# Fitting a nanobody to an ester cyclase

A glutamate juts from a short helix on the ester cyclase of a Chloroflexota bacterium, offering a negative charge beside a patch of alanine and isoleucine. This is the surface that the nanobody faces.

Target sequence: MKKPIEDNLHLNVNVLDAYLYYALHSYPMASHEGDQHMRESTWETNKVLLLQLFEQAIHRGNLAIVDEIFSNDFLDHSTPGQPAGPQGVKDYFISIRTGFPDMRVAIDDIIAEGDRVVVRTTWHGTHQGTYEGVPPTGRQAARTLIQIFRIRDGRIVEEWNEGGGLLDSVQKDSR

Starting nanobody: DVQLQASGGGSVQAGGSLRLSCVASQNLNQFFGMGWYRQVPGSQRERVALIIEEVTAYAGSVEGRFTISRDNAKNSIYLQMNNLKPEDSAVYYCRAVGDSAYWGQGTQVTVSS

In silico complex, binder last:
Amino acid sequence: MKKPIEDNLHLNVNVLDAYLYYALHSYPMASHEGDQHMRESTWETNKVLLLQLFEQAIHRGNLAIVDEIFSNDFLDHSTPGQPAGPQGVKDYFISIRTGFPDMRVAIDDIIAEGDRVVVRTTWHGTHQGTYEGVPPTGRQAARTLIQIFRIRDGRIVEEWNEGGGLLDSVQKDSR
Amino acid sequence: DVQLQASGGGSVQAGGSLRLSCVASQNLNQFFGMGWYRQVPGSQRERVALIIEEVTAYAGSVEGRFTISRDNAKNSIYLQMNNLKPEDSAVYYCRAVGDSAYWGQGTQVTVSS
Repeated sequence: MKKPIEDNLHLNVNVLDAYLYYALHSYPMASHEGDQHMRESTWETNKVLLLQLFEQAIHRGNLAIVDEIFSNDFLDHSTPGQPAGPQGVKDYFISIRTGFPDMRVAIDDIIAEGDRVVVRTTWHGTHQGTYEGVPPTGRQAARTLIQIFRIRDGRIVEEWNEGGGLLDSVQKDSR
Repeated sequence: DVQLQASGGGSVQAGGSLRLSCVASQNLNQFFGMGWYRQVPGSQRERVALIIEEVTAYAGSVEGRFTISRDNAKNSIYLQMNNLKPEDSAVYYCRAVGDSAYWGQGTQVTVSS
């Protein structure tokens, strides 16, 4: 009984709802005046790729999405020790799901311009496994994150990010 | 187990059109992503088109000329190829990705000058 019924019902409807939501709420700002039609189609595609990344990799634990949308030359500029390409990304998502099996990502803002997408997200879950060497505390964890992705031909080629750590929120009350 | 059967290749002159088809042995709704790849002898497969959920992405070399689409009722994915160039000559493969990834058998496209 690990897989809720709503996961099966969720597969088709939730993706369509998320696409419609972001298509309606995530217009690029004023720099789009005079832009080409091709650019608008491209940024909609880029937003959907990011939506699918969080849904498949975090919510469902399906890391096949990483192989499909990350470049073999991918670089996370905010994680200098991470190996290039998809494997470092997979290892990161595995570590998150190990520490926080119930992790959810809420997309608070998504903004696209040209070949870049900026997402502002809230991550929340329960600290139920070892994460970054810290044994499970059972406490709720939350953080906000801002990520900038560059995307070319439907592949994420690089990332910058800023935000707090997940363990910051589980440790503050114990002080 | 999922099987993908690609077809519709052939020979055309430059400027012509072809439509490739890929029929899946199971419903397409189990896949989050599908695509078309191509390979010339001695090279790695390159992705030319991707469809995830209802949005598409293309390699720069085919954008504006190729269109990927899906038909859930027929369990099929298509690649409409217009204004074909000799550089488009390759074996074309479809791919579907859900919990696992699957490849179709190749179909040859040959574009003559």

The structures and binding outcomes described here all come from computer prediction, not measurement. Residues are numbered sequentially along each chain, not by an antibody scheme.

The glutamate is the target's Glu68. At the start, it forms a salt bridge with the binder's Arg95 and touches the binder's Phe32 and Val97. The nanobody's CDR2 loop lies along another target helix, which carries Thr45, Val48 and Gln52. Each trial alters the best design so far, called the current lead.

## Trial 1: Alanine in place of Val97

Alanine in place of Val97, in CDR3, is predicted to improve binding. Both side chains rest against target Glu68, while the backbone of binder Gly98 loses its hydrogen bond to target Asn62. A smaller residue may fit more easily here, though the contacts show no obvious gain. This variant becomes the current lead.

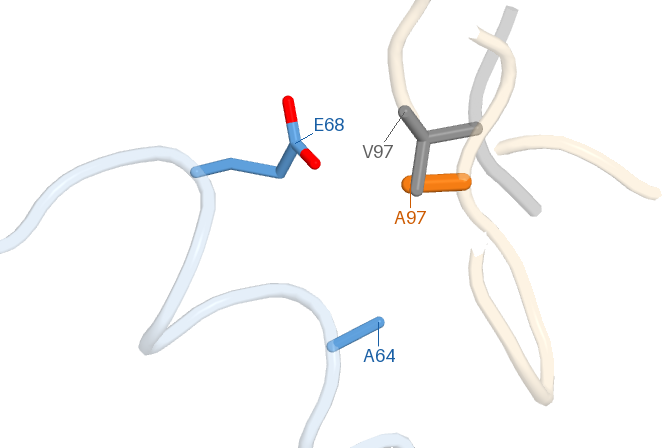
Alanine (orange) in place of Val97 (gray), with target Ala64 and Glu68 (blue). The close-ups each come from a single predicted structure, whose polar contacts are dashed; only those that persist from model to model count as bonds in the text.

## Trial 2: Serine in place of Gly33

In CDR1, serine in place of Gly33 is expected to reduce affinity. Glycine has no lasting contact with the target, whereas serine touches target Glu68 and hydrogen-bonds to it. That looks favorable, so the contacts leave the result unexplained. The substitution is set aside.

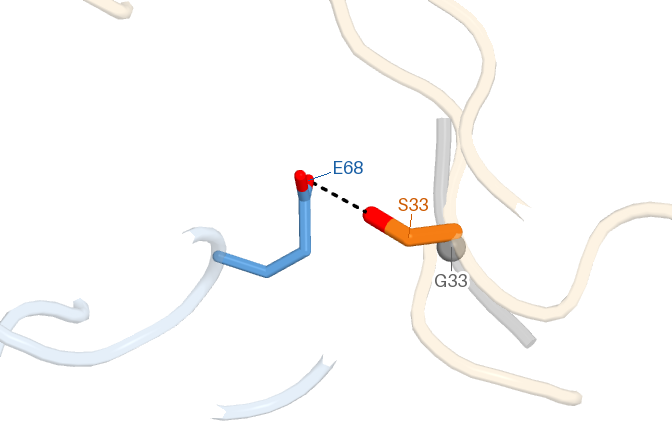
Serine in place of Gly33, with target Glu68.

## Trial 3: Aspartate in place of Asn29, serine in place of Gly33, leucine in place of Ile52

With aspartate at 29 and serine at 33 in CDR1, and leucine at 52 in CDR2, the nanobody is predicted to bind more tightly. Its pose shifts. Where isoleucine meets only target Gln52, leucine also reaches target Val48, Leu49 and Ile69, a hydrophobic patch suited to an aliphatic side chain. Serine again bonds to target Glu68, and position 29 has no steady partner before or after.

Since serine alone is unfavorable, leucine's packing is a plausible source of the gain, but the trial does not isolate it. All three substitutions enter the current lead.

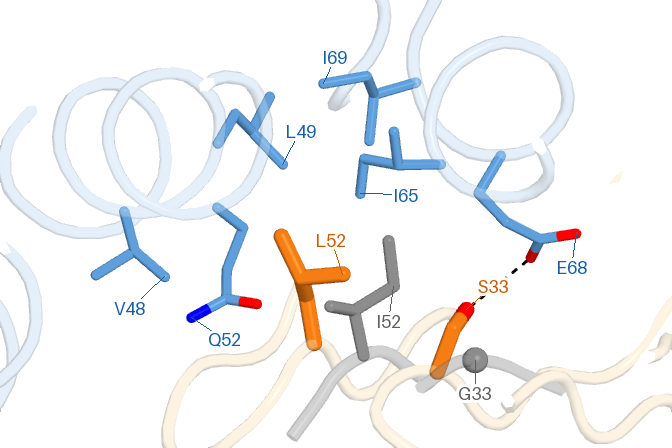
Leucine in place of Ile52 and serine in place of Gly33, with target Val48, Leu49, Gln52, Glu68 and Ile69.

## Trial 4: Tyrosine in place of Leu52, isoleucine in place of Glu53, leucine in place of Gly98

Tyrosine at 52 and isoleucine at 53 in CDR2, with leucine at 98 in CDR3, are predicted to impair binding severely. In the current lead, binder Leu52 sits on the hydrophobic patch, Glu53 leans on target Gln52, and the Gly98 backbone again bonds to target Asn62. The variant cannot be placed reliably, so its contacts are unknown. Added bulk may be the trouble, and none of the substitutions is kept.

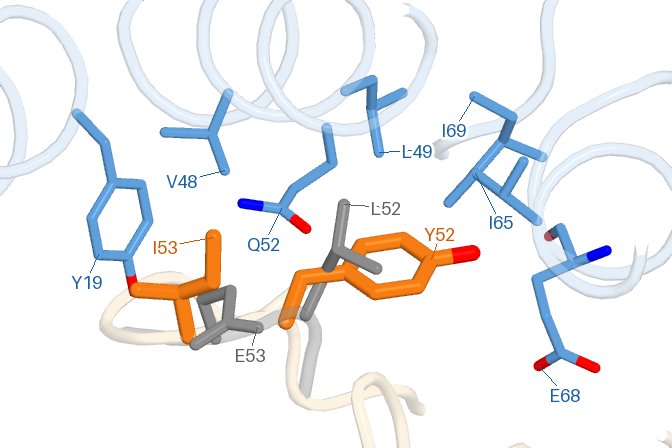
Tyrosine in place of Leu52 and isoleucine in place of Glu53, overlaid on the earlier pose, with target Val48, Leu49 and Gln52.

## Trial 5: Lysine in place of Leu52, alanine in place of Gly98

Pairing lysine at 52 with alanine at 98 is expected to reduce affinity sharply. No trustworthy pose emerges. Lysine would bring a charge to the hydrophobic patch, and alanine could restrict the backbone that bonds to target Asn62. Either might be responsible, and the current lead stands.

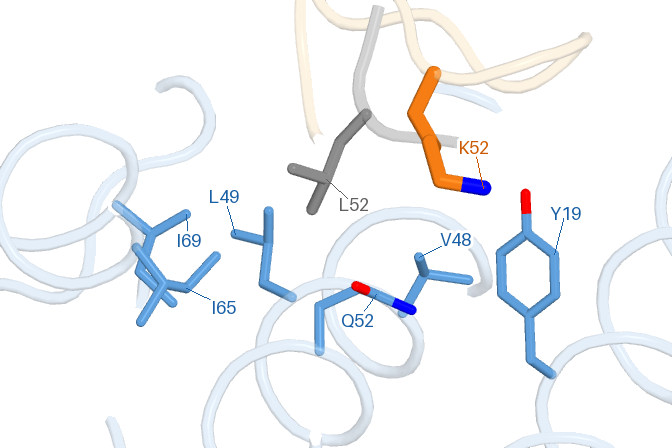
Lysine in place of Leu52, overlaid on the earlier pose, with target Val48, Leu49 and Ile69.

## Trial 6: Asparagine in place of Phe32, leucine in place of Glu53, asparagine in place of Arg95

A variant with asparagine at 32 and 95 and leucine at 53 is predicted to bind far more weakly. It gives up the CDR1 ring that lies against target Gln56, Ala64, Ile65 and Glu68, as well as the CDR3 charge that pairs with Glu68. It also alters the residue beside target Gln52. With the pose uncertain and several changes made together, the blame cannot be divided. All are dropped.

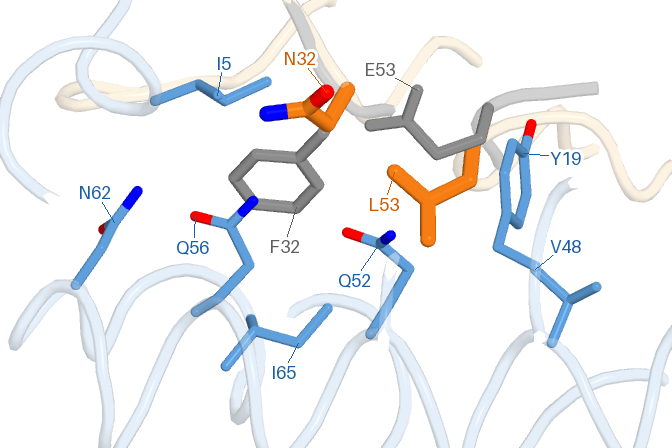
Asparagine in place of Phe32 and leucine in place of Glu53, overlaid on the earlier pose, with target Gln52, Gln56 and Ile65.

## Trial 7: Alanine in place of Phe32

On its own, alanine in place of Phe32 is predicted to impair binding greatly. The nanobody has no dependable position on the target. A methyl group presumably cannot cover the surface that the ring spans between target Gln56 and Glu68. Phenylalanine stays.

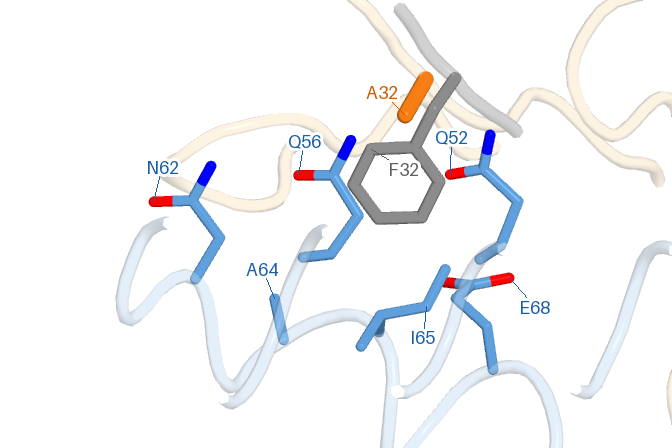
Alanine in place of Phe32, with target Gln56, Ala64, Ile65 and Glu68.

## Trial 8: Isoleucine in place of Ala57, glutamate in place of Ser100

Isoleucine at 57 in CDR2 and glutamate at 100 in CDR3 are together expected to enhance affinity. Alanine only grazes target Thr45 and Gly154, while the larger isoleucine settles against Thr45, whose methyl group offers a nonpolar partner. Position 100 makes no steady contact in either form.

The pose shifts at some cost. Binder Phe32 leaves target Glu68, binder Leu52 leaves target Ile69, and binder Thr56 loses its backbone hydrogen bond to target Thr45. The new packing may outweigh those losses, though neither substitution is tested alone. Both join the current lead.

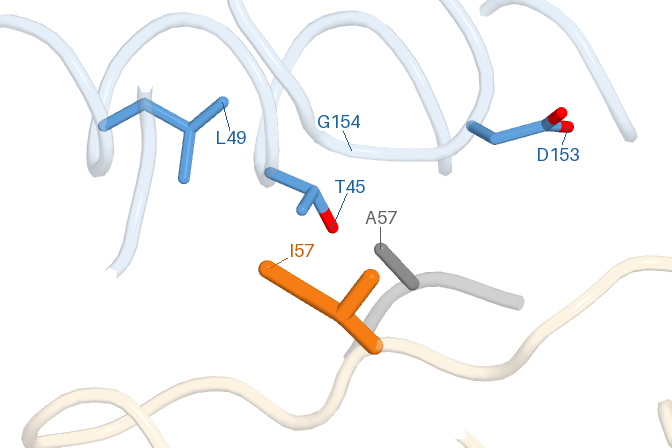
Isoleucine in place of Ala57, with target Thr45, Leu49, Asp153 and Gly154.

## Trial 9: Alanine in place of Phe32

Tried on this newer lead, alanine in place of Phe32 is expected to reduce affinity steeply. The ring touches target Gln56, Asn62, Ala64 and Ile65, but alanine retains only Gln56. Binder Ser33 and Ala97 also lose hold of target Glu68, although binder Tyr37 gains a hydrogen bond to it. The ring seems to help seat its neighbors, and it is retained.

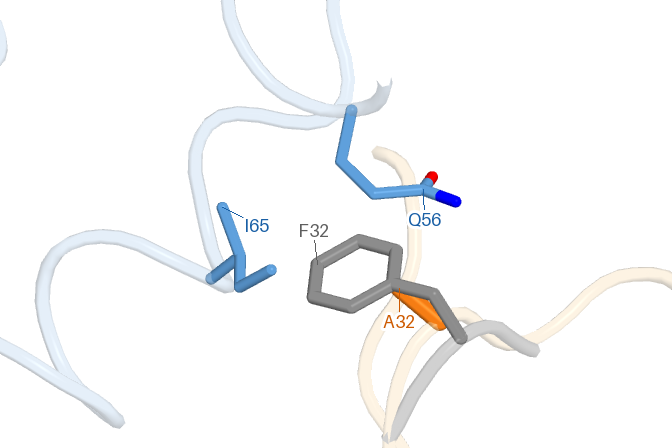
Alanine in place of Phe32, with the old binder overlaid on the new pose beside target Gln56 and Ile65.

## Trial 10: Arginine in place of Ser33

With arginine in place of Ser33, the design is predicted to bind much more weakly. Serine hydrogen-bonds to target Glu68, and arginine could in principle form a salt bridge there, yet no reliable complex results. The space is probably too tight for so long a side chain. Serine remains.

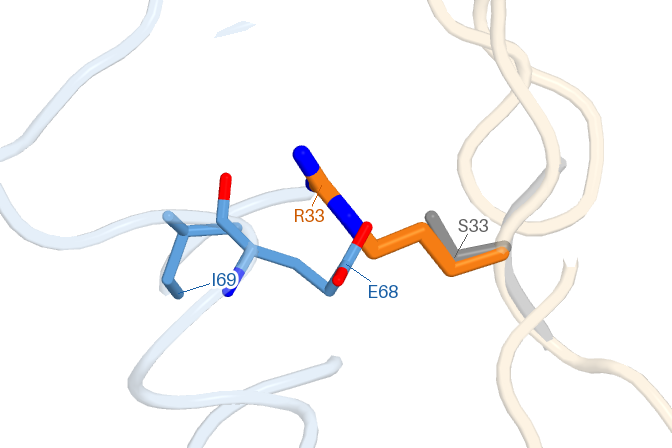
Arginine in place of Ser33, overlaid on the earlier pose, with target Glu68 and Ile69.

## Trial 11: Tyrosine in place of Phe32, glutamine in place of Glu53

Tyrosine at 32 combined with glutamine at 53 is predicted to impair binding. Tyrosine keeps target Gln56 and Ile65 but loses Asn62 and Ala64, and binder Ser33 and Ala97 no longer press against target Glu68. Glutamine adds a hydrogen bond to target Gln52, and binder Leu52 picks up target Val48. The extra hydroxyl may displace the ring enough to outweigh these gains. Neither substitution is kept.

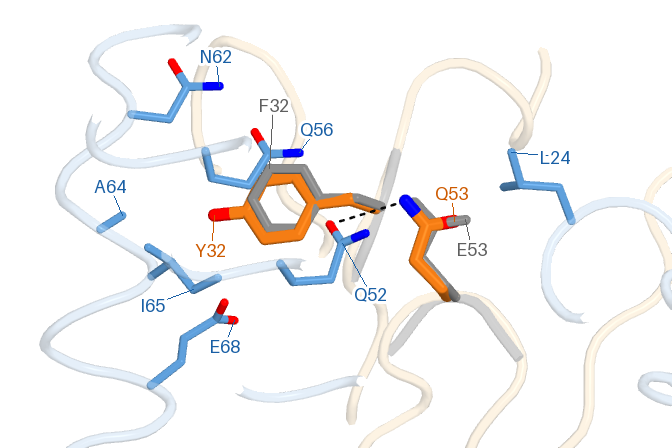
Tyrosine in place of Phe32 and glutamine in place of Glu53, with the old binder overlaid on the new pose beside target Gln52, Gln56 and Ile65.

## Trial 12: Threonine in place of Gly98

Threonine in place of Gly98 is expected to reduce affinity. Both residues merely brush target Asn62 and Ala64. Elsewhere, binder Ala97 loses target Glu68, while binder Ile57 gains target Leu49. A branched residue may disturb a loop shape that glycine permits, and the current lead keeps glycine.

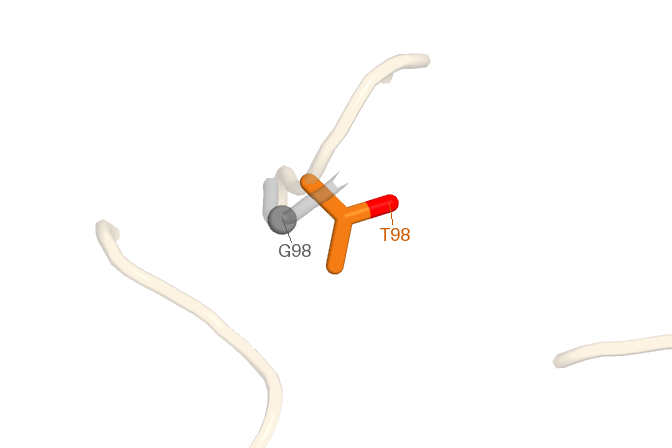
Threonine in place of Gly98, with the old binder overlaid on the new pose and no target residue near enough to draw.

## Trial 13: Leucine in place of Glu54, glutamate in place of Arg95

Leucine at 54 in CDR2 and glutamate at 95 are predicted to impair binding badly. The salt bridge to target Glu68 gives way to neighboring negative charges, and the pose shifts. Binder Ser33 loses that same glutamate, and binder Leu52 loses target Leu49.

There are gains too. Leucine reaches target Val48 and Gln52, whereas binder Glu54 has no steady partner. The binder's Tyr37 bonds to target Glu68, its Glu53 pairs with target Arg60, and its Ile57 meets target Leu49. Charge repulsion plausibly outweighs all this, though it is not isolated. The variant is discarded.

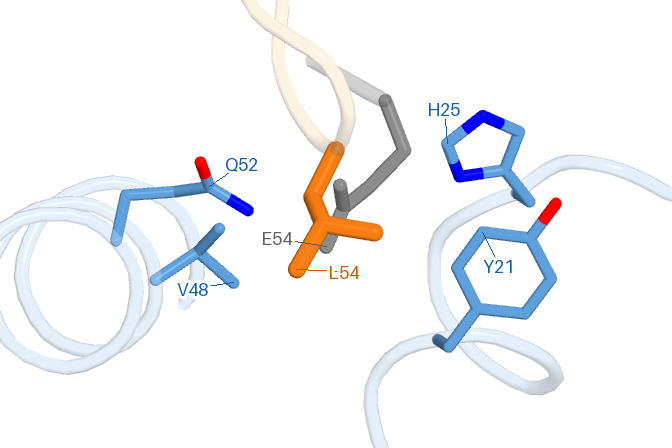
Leucine in place of Glu54, with the old binder overlaid on the new pose beside target Tyr21, His25, Val48 and Gln52.

## Trial 14: Phenylalanine in place of Leu52, proline in place of Ile57

Given phenylalanine at 52 and proline at 57, the nanobody is predicted to bind far more weakly. The current lead's leucine rests on target Leu49 and Gln52, and its isoleucine on target Thr45, but the variant finds no convincing pose. The ring may crowd the helix, or proline may distort CDR2. Both are rejected.

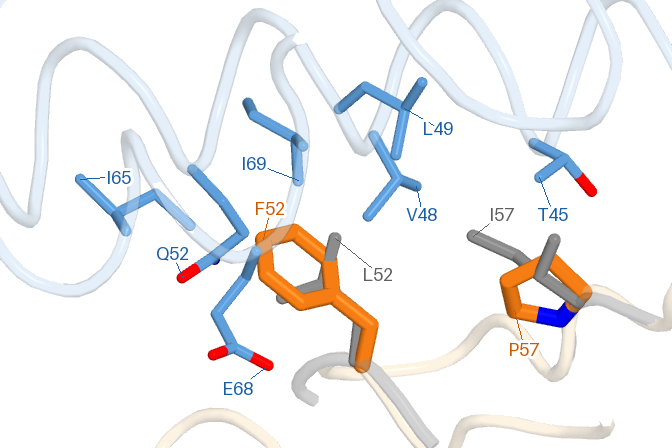
Phenylalanine in place of Leu52 and proline in place of Ile57, overlaid on the earlier pose, with target Thr45, Leu49 and Gln52.

## Trial 15: Leucine in place of Glu53, valine in place of Ala97

Leucine at 53, with valine restored at 97, is expected to reduce affinity. Leucine keeps target Gln52 and adds target Leu16, while valine, like alanine, touches target Glu68. Binder Leu52 gains target Val48, and binder Gly98 regains its bond to target Asn62. These added contacts do not explain the outcome, although it agrees with the earlier preference for alanine at 97. The current lead is unchanged.

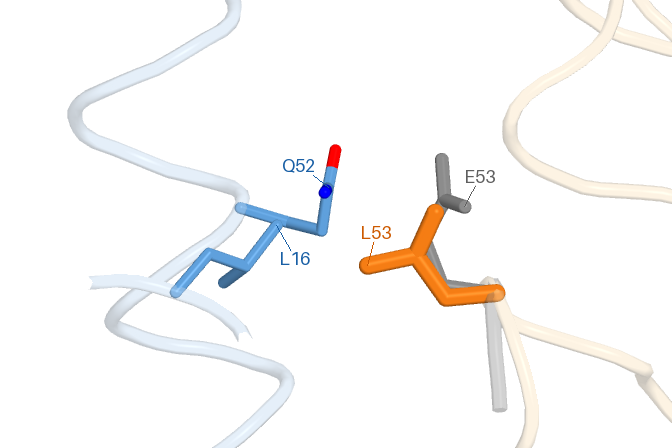
Leucine in place of Glu53, with the old binder overlaid on the new pose beside target Leu16 and Gln52.

## Trial 16: Aspartate in place of Gln30

Aspartate in place of Gln30, in CDR1, is predicted to improve binding. Neither residue holds a contact with the target, so any explanation through loop shape or long-range charge is a guess. The aspartate is carried forward.

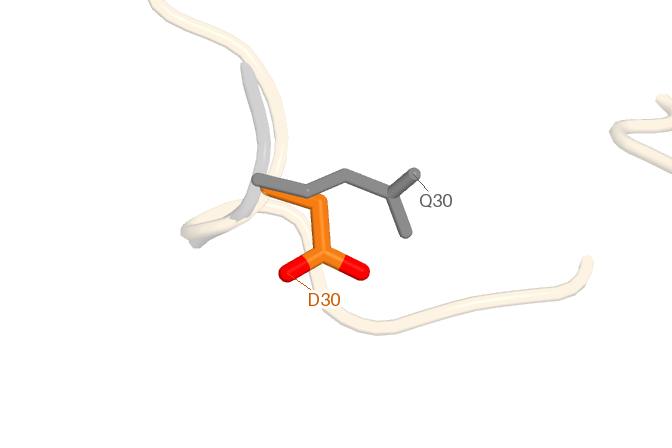
Aspartate in place of Gln30, with the old binder overlaid on the new pose and no target residue within drawing range.

## Trial 17: Alanine in place of Glu53

Putting alanine in place of Glu53 is expected to enhance affinity. Both residues lie against target Gln52. Alanine may supply the useful part of that contact without the cost of confining a flexible, charged side chain. It joins the current lead.

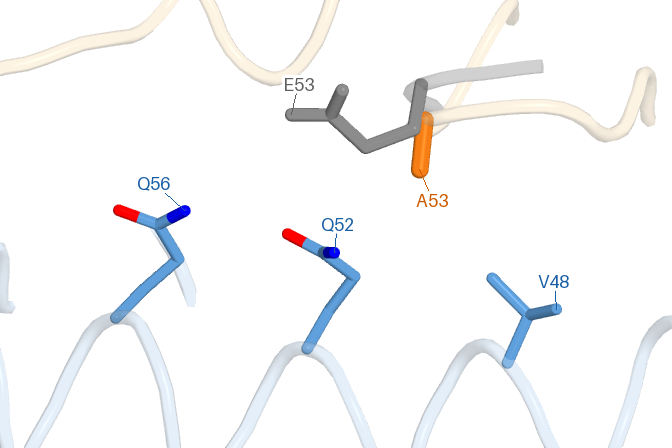
Alanine in place of Glu53, with target Val48, Gln52 and Gln56.

## Trial 18: Tryptophan in place of Phe32, glycine in place of Ala53, valine in place of Ala97

Tryptophan at 32, glycine at 53 and valine at 97 are together predicted to impair binding heavily. Tryptophan keeps phenylalanine's target partners, now Gln56, Ala64, Ile65 and Glu68, and adds Asn62. However, glycine scarcely reaches target Gln52, valine only skims target Ala64 and Glu68, and binder Ser33 stops packing against Glu68. The fit seems to loosen around the larger ring, but no single substitution can be blamed. None is kept.

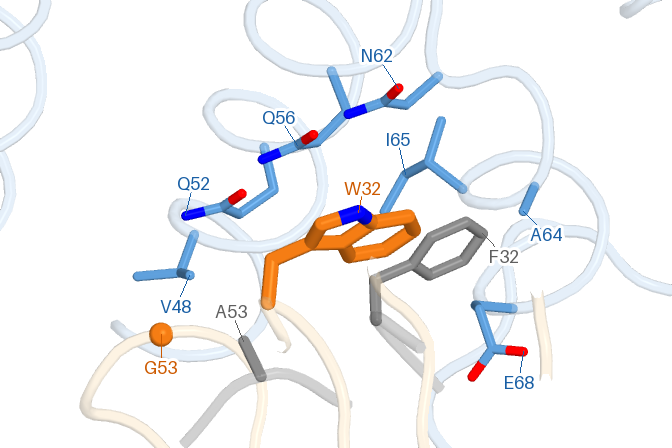
Tryptophan in place of Phe32 and glycine in place of Ala53, with target Gln52, Gln56, Ala64, Ile65 and Glu68.

## The final design

The best design overall comes from trial 17: DVQLQASGGGSVQAGGSLRLSCVASQNLDDFFSMGWYRQVPGSQRERVALILAEVTIYAGSVEGRFTISRDNAKNSIYLQMNNLKPEDSAVYYCRAAGDEAYWGQGTQVTVSS

It carries Asp29, Asp30, Ser33, Leu52, Ala53, Ile57, Ala97 and Glu100, and is predicted to bind far more tightly than the starting nanobody, with a confidently modelled interface.

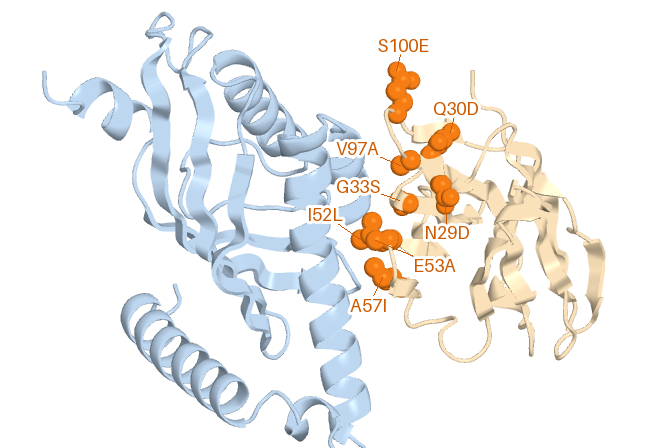
The final complex, with the target in pale blue, the binder in pale orange and the side chains that differ from the start as orange spheres.

## What this target wants

The predictions favor a binder that surrounds target Glu68, with a positive Arg95 for the salt bridge, a small Ser33 for a hydrogen bond and a compact Ala97 alongside. The serine depends on context, since it is unfavorable when introduced alone. The binder's framework Arg47, never varied, bonds to the backbone of target Glu68, Asp153 and Gly154.

They also favor phenylalanine at 32, covering target Gln56, Ala64 and Ile65. Along the target helix from Thr45 to Gln52, the preferred design presents aliphatic side chains: Leu52, Ala53, Val55 and Ile57. Its acidic residues at 29, 30 and 100 make no steady contact, and only Asp30 is shown to help on its own.

The clearest things to avoid are shrinking Phe32 to alanine and putting arginine at 33, followed by threonine at 98 and valine at 97. Combined substitutions also warn, less directly, against a negative charge at 95, a charged or aromatic residue at 52, proline at 57 and larger aromatics at 32. On this surface, the predictions favor a close fit at the central positions over extra contacts gained elsewhere.